User: What is the target, and where does the antibody sit on it?

Expert: It is the MI domain of the pre-mRNA-splicing factor CWC22 homolog from Caenorhabditis elegans. The site spans helices and adjoining loops, and is rich in charged residues. All structures and binding effects here are computed predictions, so experiments might show otherwise.

User: The target sequence is: AFRREVYLTMQSSLDYQEAAHKLLKMKIPDSMQNELCAMLVDCCAQQRTYERFYGMLIERFCRLRLEYQQYFEKLCQDTYSTIHRIDITKLRNLARLIAHLLSTDAIDWKILADMKM

The starting Fv is: VH: QVQLVQSGAEVKKPGASVKVSCKASGYTFTDKRIHWVRQAPGQGLEWVGWISTDSGNTFYAQKFRGRVTMTRDTSISTAYMELSRLRSDDTAVYYCARRSDDYENYGFAYWGRGTLVTVSS VL: QAVLTQPPSVSGAPGQRVTISCTGSSSNIGTDYEVHWYQQLPGTAPKLLIYGNDDRPSGVPDRFSGSKSGTSASLAITGLQAEDEADYYCQSADRKLRSQVFGGGTQLTVL

Here is the predicted structure of the unmutated complex.
């Protein structure tokens, strides 16, 4: 249903800009915005290696709406809190994603302070 | 027709807590986040945070983090905002608000009438 | 201590044009995030007046218009009427504060 439509949209796109355009044109309801964001992170994590496509796409979304930045920040923090449950390949992909988002200022460095234990 | 009906005015002493309710009707409650915005007497608007009515996820403005808790009960289409350790400067009208139905309109198109919370010693 | 700066008051005679400024920074109005405007009559909840920088909701007269440039936004009201006497607030998201932020409000007086 929703997840399949998002996946097919990304797979049919030539680059991250086309993917972003198509996803925005889907007019996704507010109730599904969190699911969209979770899907993008999950797709990134499930690749064999980190793909720049997902980092760029997620960065684009963070810059479009504050609500996306807020949710991706929360996803990053939640990932950190559960790192012991994540297999090494997915963890490496997620680490690269987080590094990309921080280095491009797509998410706020303050999330690292909240993650320190 | 979309309506947000808030609980009545509250008078509290410093150090107490208050829980304001916001009952939604006229739409599917879990489709839209509920935002909370307050306004001290004679002053401007201040955003408190939002709750995702579907997942229960919340985000609070930094000023309120540690003192505010937002919850919801989907069975009665009601959102709640609880503010603890009240101070006199928490005296304000507290509004719940929701964005427009128009996918491109992210403004707060729907507002409750507000709940006056007075904190006095 | 509003994040967005508005003049505390403006005034105009009926039929005239007034503008209300909203000055922010690169972390809020200077982003791609949109500016919204609200009208608040005494004793009532705010009413959405302008969204998406310059769009009007259904039912808002075309004498209300918004614009955004750089780190500032502006609300213009032409053909000023007595019923326009109200408080006006701008709103933007702020990516550094990770919050929605409002202007301090502007009291419009119709002379």
């Amino acid at each position: 249903a929703f997840r399949r439509e998002v996946y097919l949209t990304m797979q049919s796109s030539l680059d991250y800009q086309e993917a972003a355009h198509k996803l925005l044109k889907m007019k996704i309801p507010d109730s599904m915005q969190n699911e969209l964001c979770a899907m993008l992170v999950d797709c990134c994590a499930q690749q064999r290696t980190y793909e720049r496509f997902y980092g760029m796409l997620i960065e684009r979304f963070c810059r479009l709406r504050l609500e996306y930045q807020q949710y991706f920040e929360k996803l990053c923090q939640d990932t950190y809190s559960t790192i012991h449950r994540i297999d090494i390949t997915k963890l490496r992909n997620l680490a690269r994603l987080i590094a990309h988002l921080l280095s491009t200022d797509a998410i706020d460095w303050k999330i690292l302070a909240d993650m320190k234990m | 027709q979309v309506q947000l009906v808030q609980s009545g005015a509250e008078v509290k002493k410093p150090g107490a807590s208050v829980k304001v309710s916001c009952k939604a009707s006229g739409y599917t409650f879990t489709d839209k986040r509920i935002h909370w915005v307050r306004q001290a007497p004679g002053q401007g608007l201040e955003w408190v945070g939002w709750i995702s009515t579907d997942s229960g996820n919340t985000f609070y403005a930094q000023k309120f983090r540690g003192r505010v808790t937002m919850t919801r009960d989907t069975s009665i289409s009601t959102a709640y905002m609880e503010l603890s350790r009240l101070r006199s400067d928490d005296t304000a009208v507290y509004y719940c608000a929701r964005r427009s139905d128009d996918y491109e309109n992210y403004g707060f198109a729907y507002w409750g009438r507000g709940t006056l919370v007075t904190v006095s010693s | 201590q509003a994040v967005l700066t508005q003049p505390p008051s403006v005034s105009g005679a009926p039929g005239q044009r007034v503008t209300i400024s909203c000055t922010g920074s690169s972390s809020n109005i200077g982003t791609d995030y949109e500016v919204h405007w609200y009208q608040q009559l005494p004793g009532t909840a705010p009413k959405l007046l302008i969204y998406g920088n310059d769009d009007r909701p259904s039912g808002v007269p075309d004498r209300f218009s918004g614009s955004k440039s750089g780190t500032s936004a502006s609300l213009a009201i032409t053909g000023l009427q007595a019923e326009d006497e109200a408080d006006y607030y701008c709103q933007s998201a702020d990516r550094k504060l990770r919050s929605q932020v409002f202007g301090g409000g502007t009291q419009l007086t119709v002379l």

Numbering runs sequentially along each chain, and residues without a VH or VL label belong to the target. What does VH S52N + VL D32E + VL K96R do?

Expert: Predicted affinity is higher, making this the incumbent, the design that the next round builds on. The longer VL Glu32 forms a salt bridge with Arg60, VL Arg96 keeps the lysine's bridge to Asp105, and VH Asn52 grazes Asp30, Ser31 and Asn34. Extra reach may help, though no mutation is tested alone.

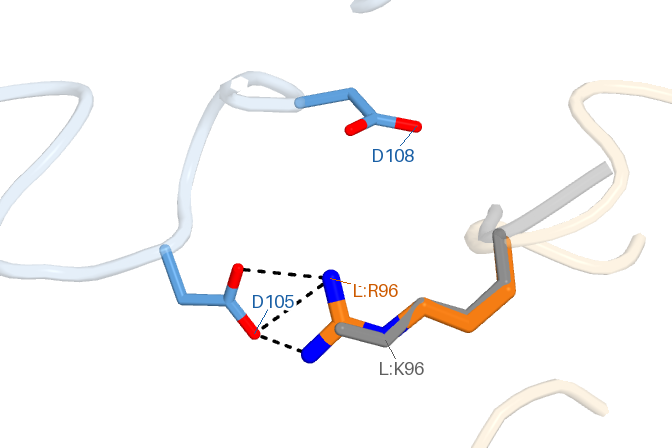
VL K96R beside Asp105 and Asp108, with the old side chain gray, the new one orange and target residues blue. Dashes in these pictures mark polar contacts in a single prediction; a bond that most other predictions lack is treated as absent in the text.

User: How about VH F59S + VL Y33I + VL D94V?

Expert: That variant is predicted to bind more weakly than the incumbent. VH Ser59 loses the packing on Gln70. VL Tyr33 lies against Leu64, Arg65 and Leu66, whereas isoleucine only skims Lys22, and VL Val94 has no lasting contact. The pose also changes, perhaps because the rings help seat the antibody.

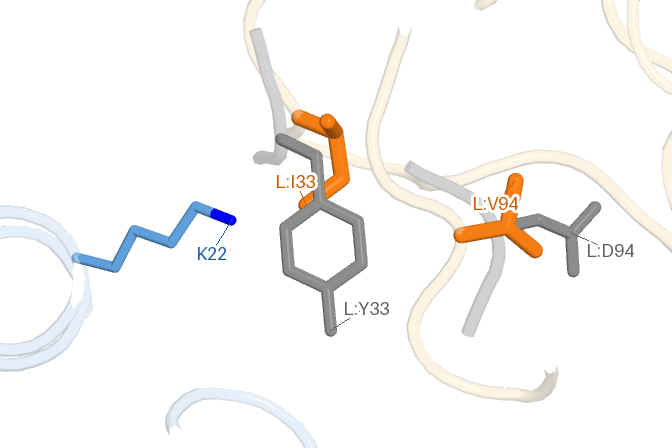
VL Y33I + VL D94V with Lys22, the old binder overlaid on the new pose.

User: And VH K32S + VL Y33F?

Expert: Predicted affinity is much higher, and both mutations carry forward. VL Phe33 gives up hydrogen bonds to Gln69 and the Cys62 backbone but covers Arg63 through Leu66, suggesting that the hydroxyl is dispensable. Beside the smaller VH Ser32, VH Thr30 and VH Asp31 gain backbone hydrogen bonds in the Asp30 and Ser31 region. Either change could drive the gain.

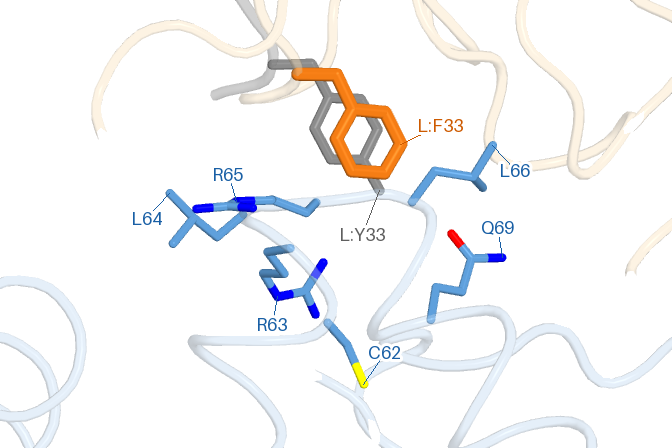
VL Y33F with Cys62 through Leu66 and Gln69.

User: What happens with VH Y103S + VL R95D?

Expert: This pair is expected to hurt greatly, so the incumbent stays. VH Ser103 loses the ring's packing on Leu24, Lys25 and Lys27. VL Asp95 loses arginine's salt bridge to Asp105 and its hydrogen bonds to the backbone there. An acid probably suits this acidic patch poorly, but both losses may count.

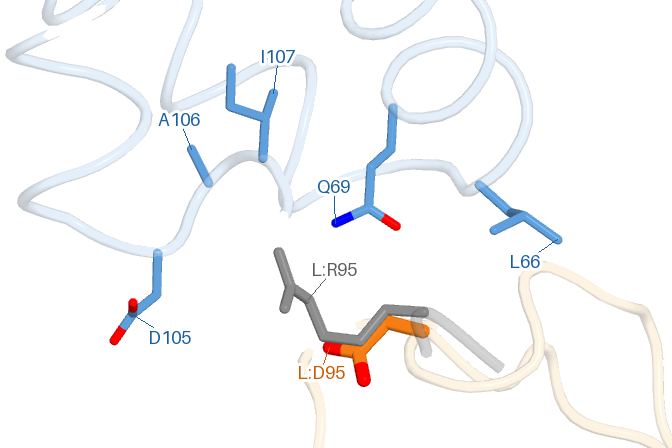
VL R95D near Gln69, Asp105 and Ala106.

User: What about VH R33S + VH Y106T + VL R98S?

Expert: Predicted affinity is lower, and the set is dropped. VH Ser33 hydrogen-bonds to Asp30 but loses arginine's packing on Asp30 and Glu67. VH Thr106 still touches Arg65, without the hydrogen bond. VL Ser98 trades a salt bridge with Glu73 for a side-chain hydrogen bond to Gln70.

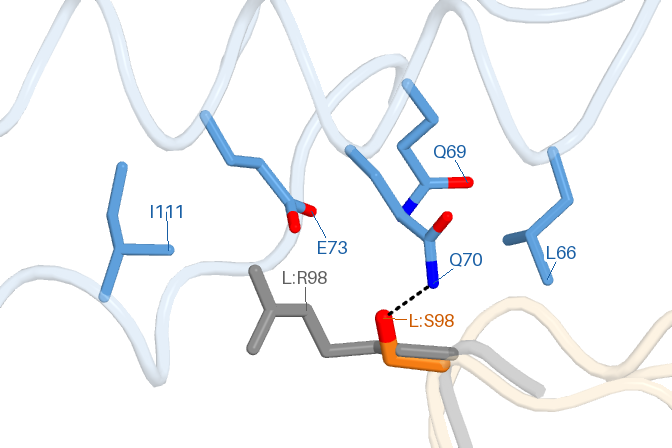
VL R98S with Gln69, Gln70 and Glu73.

User: How does VH S55D + VL R98S fare?

Expert: Predicted affinity is about the same, leaving the incumbent in place. VL Ser98 makes the same trade, and VH Asp55 gains a hydrogen bond to Asn34, while contacts with Lys25 fall away. This hints that the previous round's loss comes from its VH mutations.

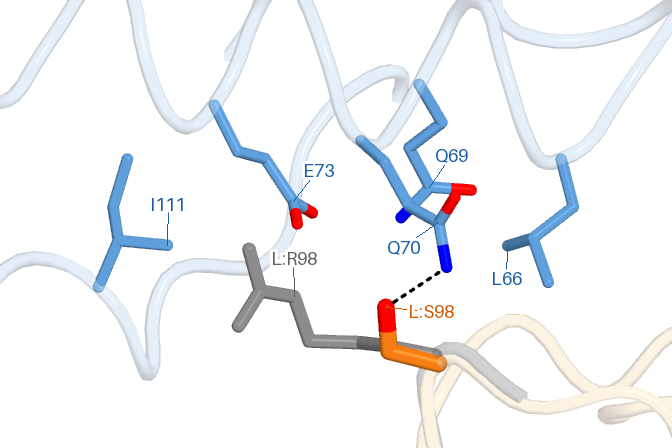
VL R98S among Leu66, Gln70, Glu73 and Ile111.

User: And VH R33L + VH N57E + VL R98S?

Expert: This design is predicted to bind more tightly and becomes the incumbent. VH Leu33 replaces arginine's hydrogen bonds with light contacts, while VH Trp50 gains packing on Glu67 and Tyr71. VH Glu57 brushes Tyr71 and Lys74, and VL Ser98 again bonds to Gln70. Leucine may leave the tryptophan room, but the same packing appears with VH Ser33, so it cannot be the whole explanation.

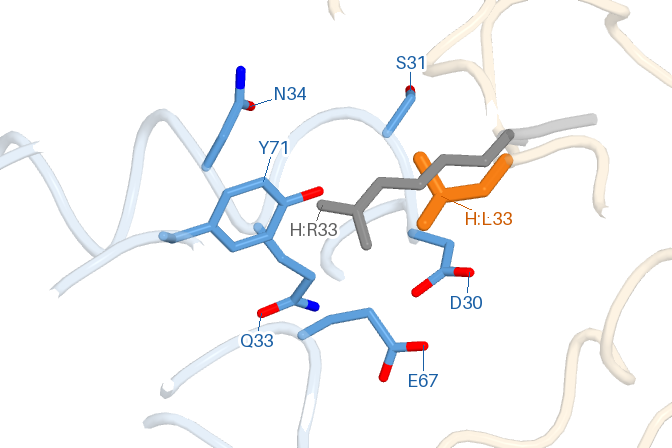
VH R33L with Asp30, Asn34, Glu67 and Tyr71.

User: What does VH R99S + VL R96K change?

Expert: Predicted binding hardly moves, and neither is kept. VH Ser99 sheds both a salt bridge to Glu67 and a like-charge approach to Arg65, which may offset each other, and it bonds to Asp30. VL Lys96 still pairs with Asp105, though not Asp108.

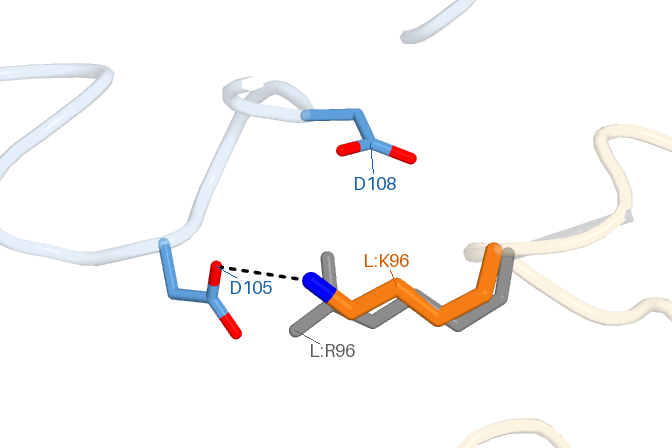
VL R96K beside Asp105 and Asp108.

User: How about VH R99H + VL S98K + VL S99T?

Expert: These are expected to make little difference, so the incumbent holds. VH His99 swaps the Glu67 bridge for a hydrogen bond to Arg65, and VL Thr99, like serine, just grazes Leu66. VL Lys98 gains bridges to Glu73 and Asp108. Such pairs can yield little, because charges must shed water to form them.

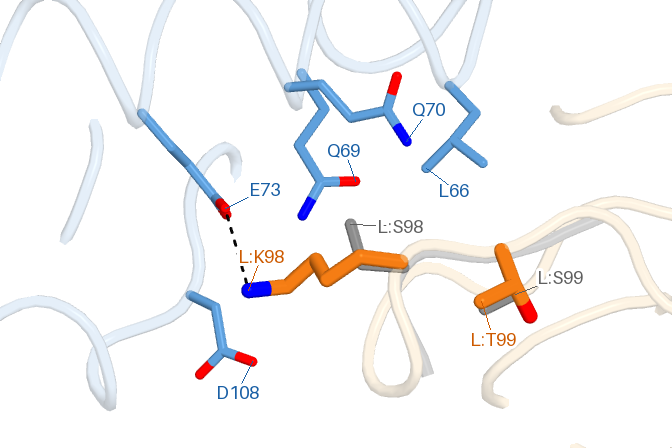
VL S98K + VL S99T with Leu66, Gln70, Glu73 and Asp108.

User: And VH F59T + VH R99S?

Expert: Predicted affinity is slightly lower, so the pair is set aside. VH Thr59 exchanges ring packing on Gln70 for a hydrogen bond to Lys74, and VH Ser99 again bonds to Asp30. Since that serine also appears in a neutral round, the missing ring is the likelier cost.

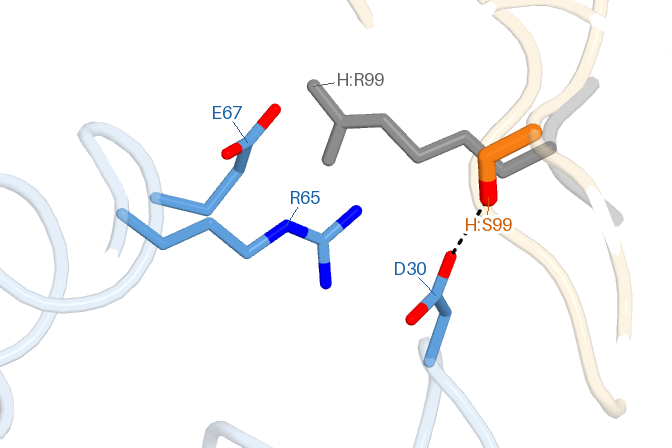
VH R99S with Asp30, Arg65 and Glu67.

User: What comes of VH E57K + VH Y103Q + VL R96N?

Expert: They are expected to hurt and are not retained. VH Gln103 bonds to the Ile28 backbone instead of resting on Leu24 and Lys25. VL Asn96 loses the bridges to Asp105 and Asp108, and VH Lys57 no longer touches Tyr71 or Lys74. Lost packing and poorer charge matching may both contribute.

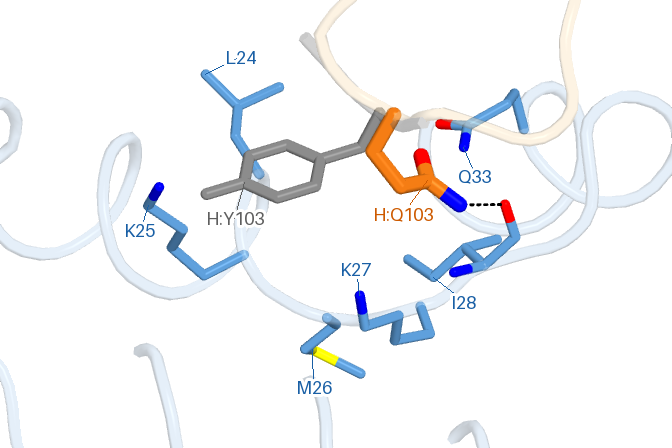
VH Y103Q near Leu24, Lys25 and Ile28.

User: What about VH L33Y + VH Y103L?

Expert: The variant is predicted to bind more weakly, and the incumbent remains. VH Tyr33 fits more closely against Asp30, Ser31 and Glu67 and bonds to Asn34, but VH Trp50 loses its packing on Tyr71. VH Leu103 shifts from Leu24 and Lys25 to Lys27. The new contacts apparently fail to repay those lost.

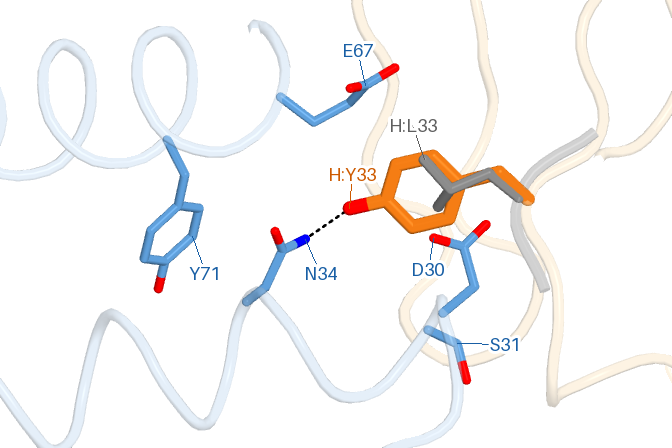
VH L33Y with Asp30, Ser31, Asn34, Glu67 and Tyr71.

User: How does VH D54Q + VL Q100N do?

Expert: Predicted affinity is essentially unchanged, so neither carries forward. VH Gln54 removes a negative charge near Glu35 and bonds to Ser31, while VL Asn100 stays peripheral near Leu66. Losses elsewhere, including the bridge from VL Arg95 to Asp105, may cancel any benefit.

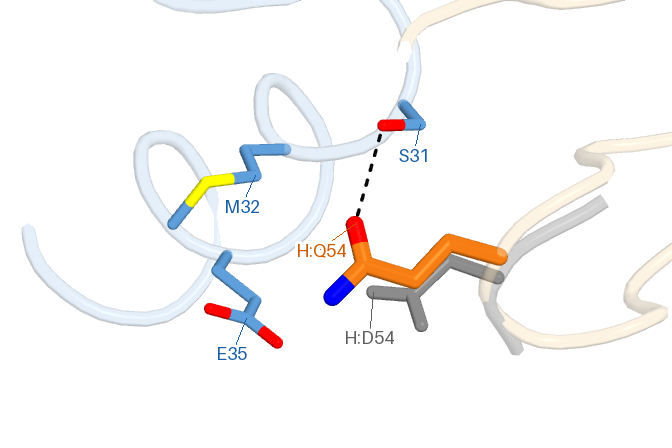
VH D54Q beside Ser31, Met32 and Glu35.

User: And VH L33Q + VH D54N + VL E32F?

Expert: Predicted affinity is lower, and the incumbent stands. VH Gln33 gains backbone hydrogen bonds to Asp30 and Ser31, and VH Asn54 settles against Ser31. However, VL Phe32 only skims Arg63, where glutamate packs, and VL Phe33 loses its packing there too. An acid may suit that basic edge better.

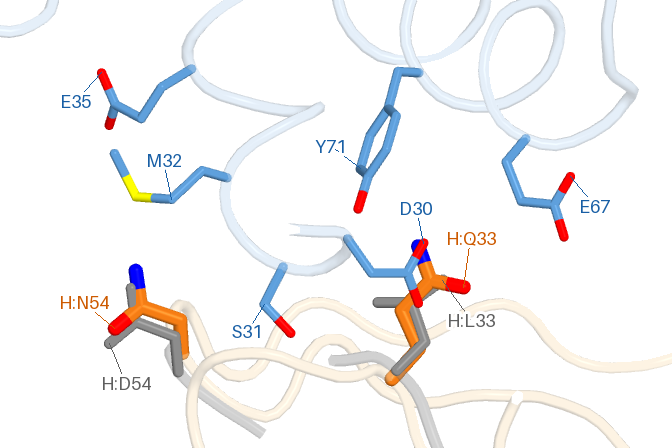
VH L33Q + VH D54N with Asp30, Ser31, Glu35 and Glu67.

User: What does VL F33N + VL R95Y do?

Expert: It is expected to hurt, so it is dropped. VL Asn33 keeps only faint contact with Arg63 through Leu66. VL Tyr95 hydrogen-bonds to the backbone around that stretch but leaves Asp105, and VL Arg96 loses its bridge there as well. The new bonds seem a poor exchange for ring packing and charge pairing.

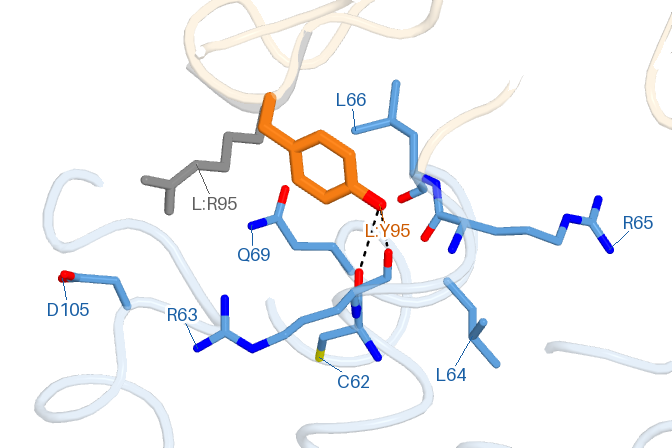
VL R95Y with Cys62 through Leu66, Gln69 and Asp105.

User: Which design ranks highest overall?

Expert: The incumbent, whose predicted affinity is much higher than the start's. It carries VH K32S + R33L + S52N + N57E and VL D32E + Y33F + K96R + R98S.

Its sequence is: VH: QVQLVQSGAEVKKPGASVKVSCKASGYTFTDSLIHWVRQAPGQGLEWVGWINTDSGETFYAQKFRGRVTMTRDTSISTAYMELSRLRSDDTAVYYCARRSDDYENYGFAYWGRGTLVTVSS VL: QAVLTQPPSVSGAPGQRVTISCTGSSSNIGTEFEVHWYQQLPGTAPKLLIYGNDDRPSGVPDRFSGSKSGTSASLAITGLQAEDEADYYCQSADRRLSSQVFGGGTQLTVL

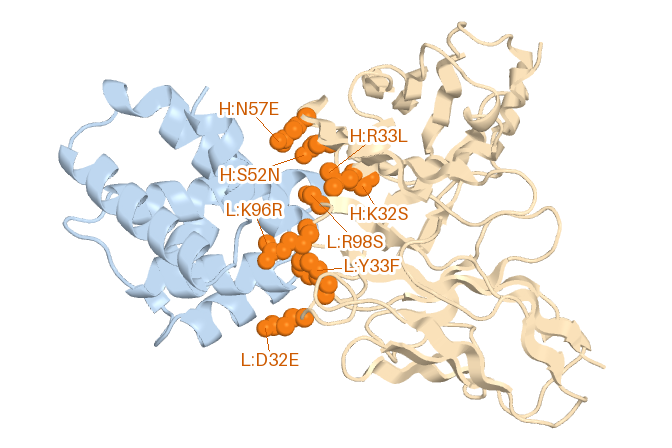
The whole final complex, with the target pale blue, the binder pale orange and side chains that differ from the start as orange spheres.

User: So what does this target want from a binder?

Expert: The predictions favor aromatic packing across the site: VL Phe33 on Arg63 through Leu66, VH Tyr103 on Leu24 and Lys25, VH Tyr106 on Leu64 and Arg65, VH Trp50 on Glu67 and Tyr71, and VH Phe59 on Gln70. They also favor positive side chains at VL 95 and VL 96 facing Asp105, and glutamate at VL 32 beside Arg63. Serine at VH 32 and leucine at VH 33 accompany a loop whose backbone bonds to Asp30 and Ser31. VH 99 and VL 98 appear more tolerant.

Because mutations come in groups, these preferences are inferences. The predictions argue against replacing the rings with nonaromatic side chains, removing positive charge near Asp105, or giving up established packing just to add hydrogen bonds.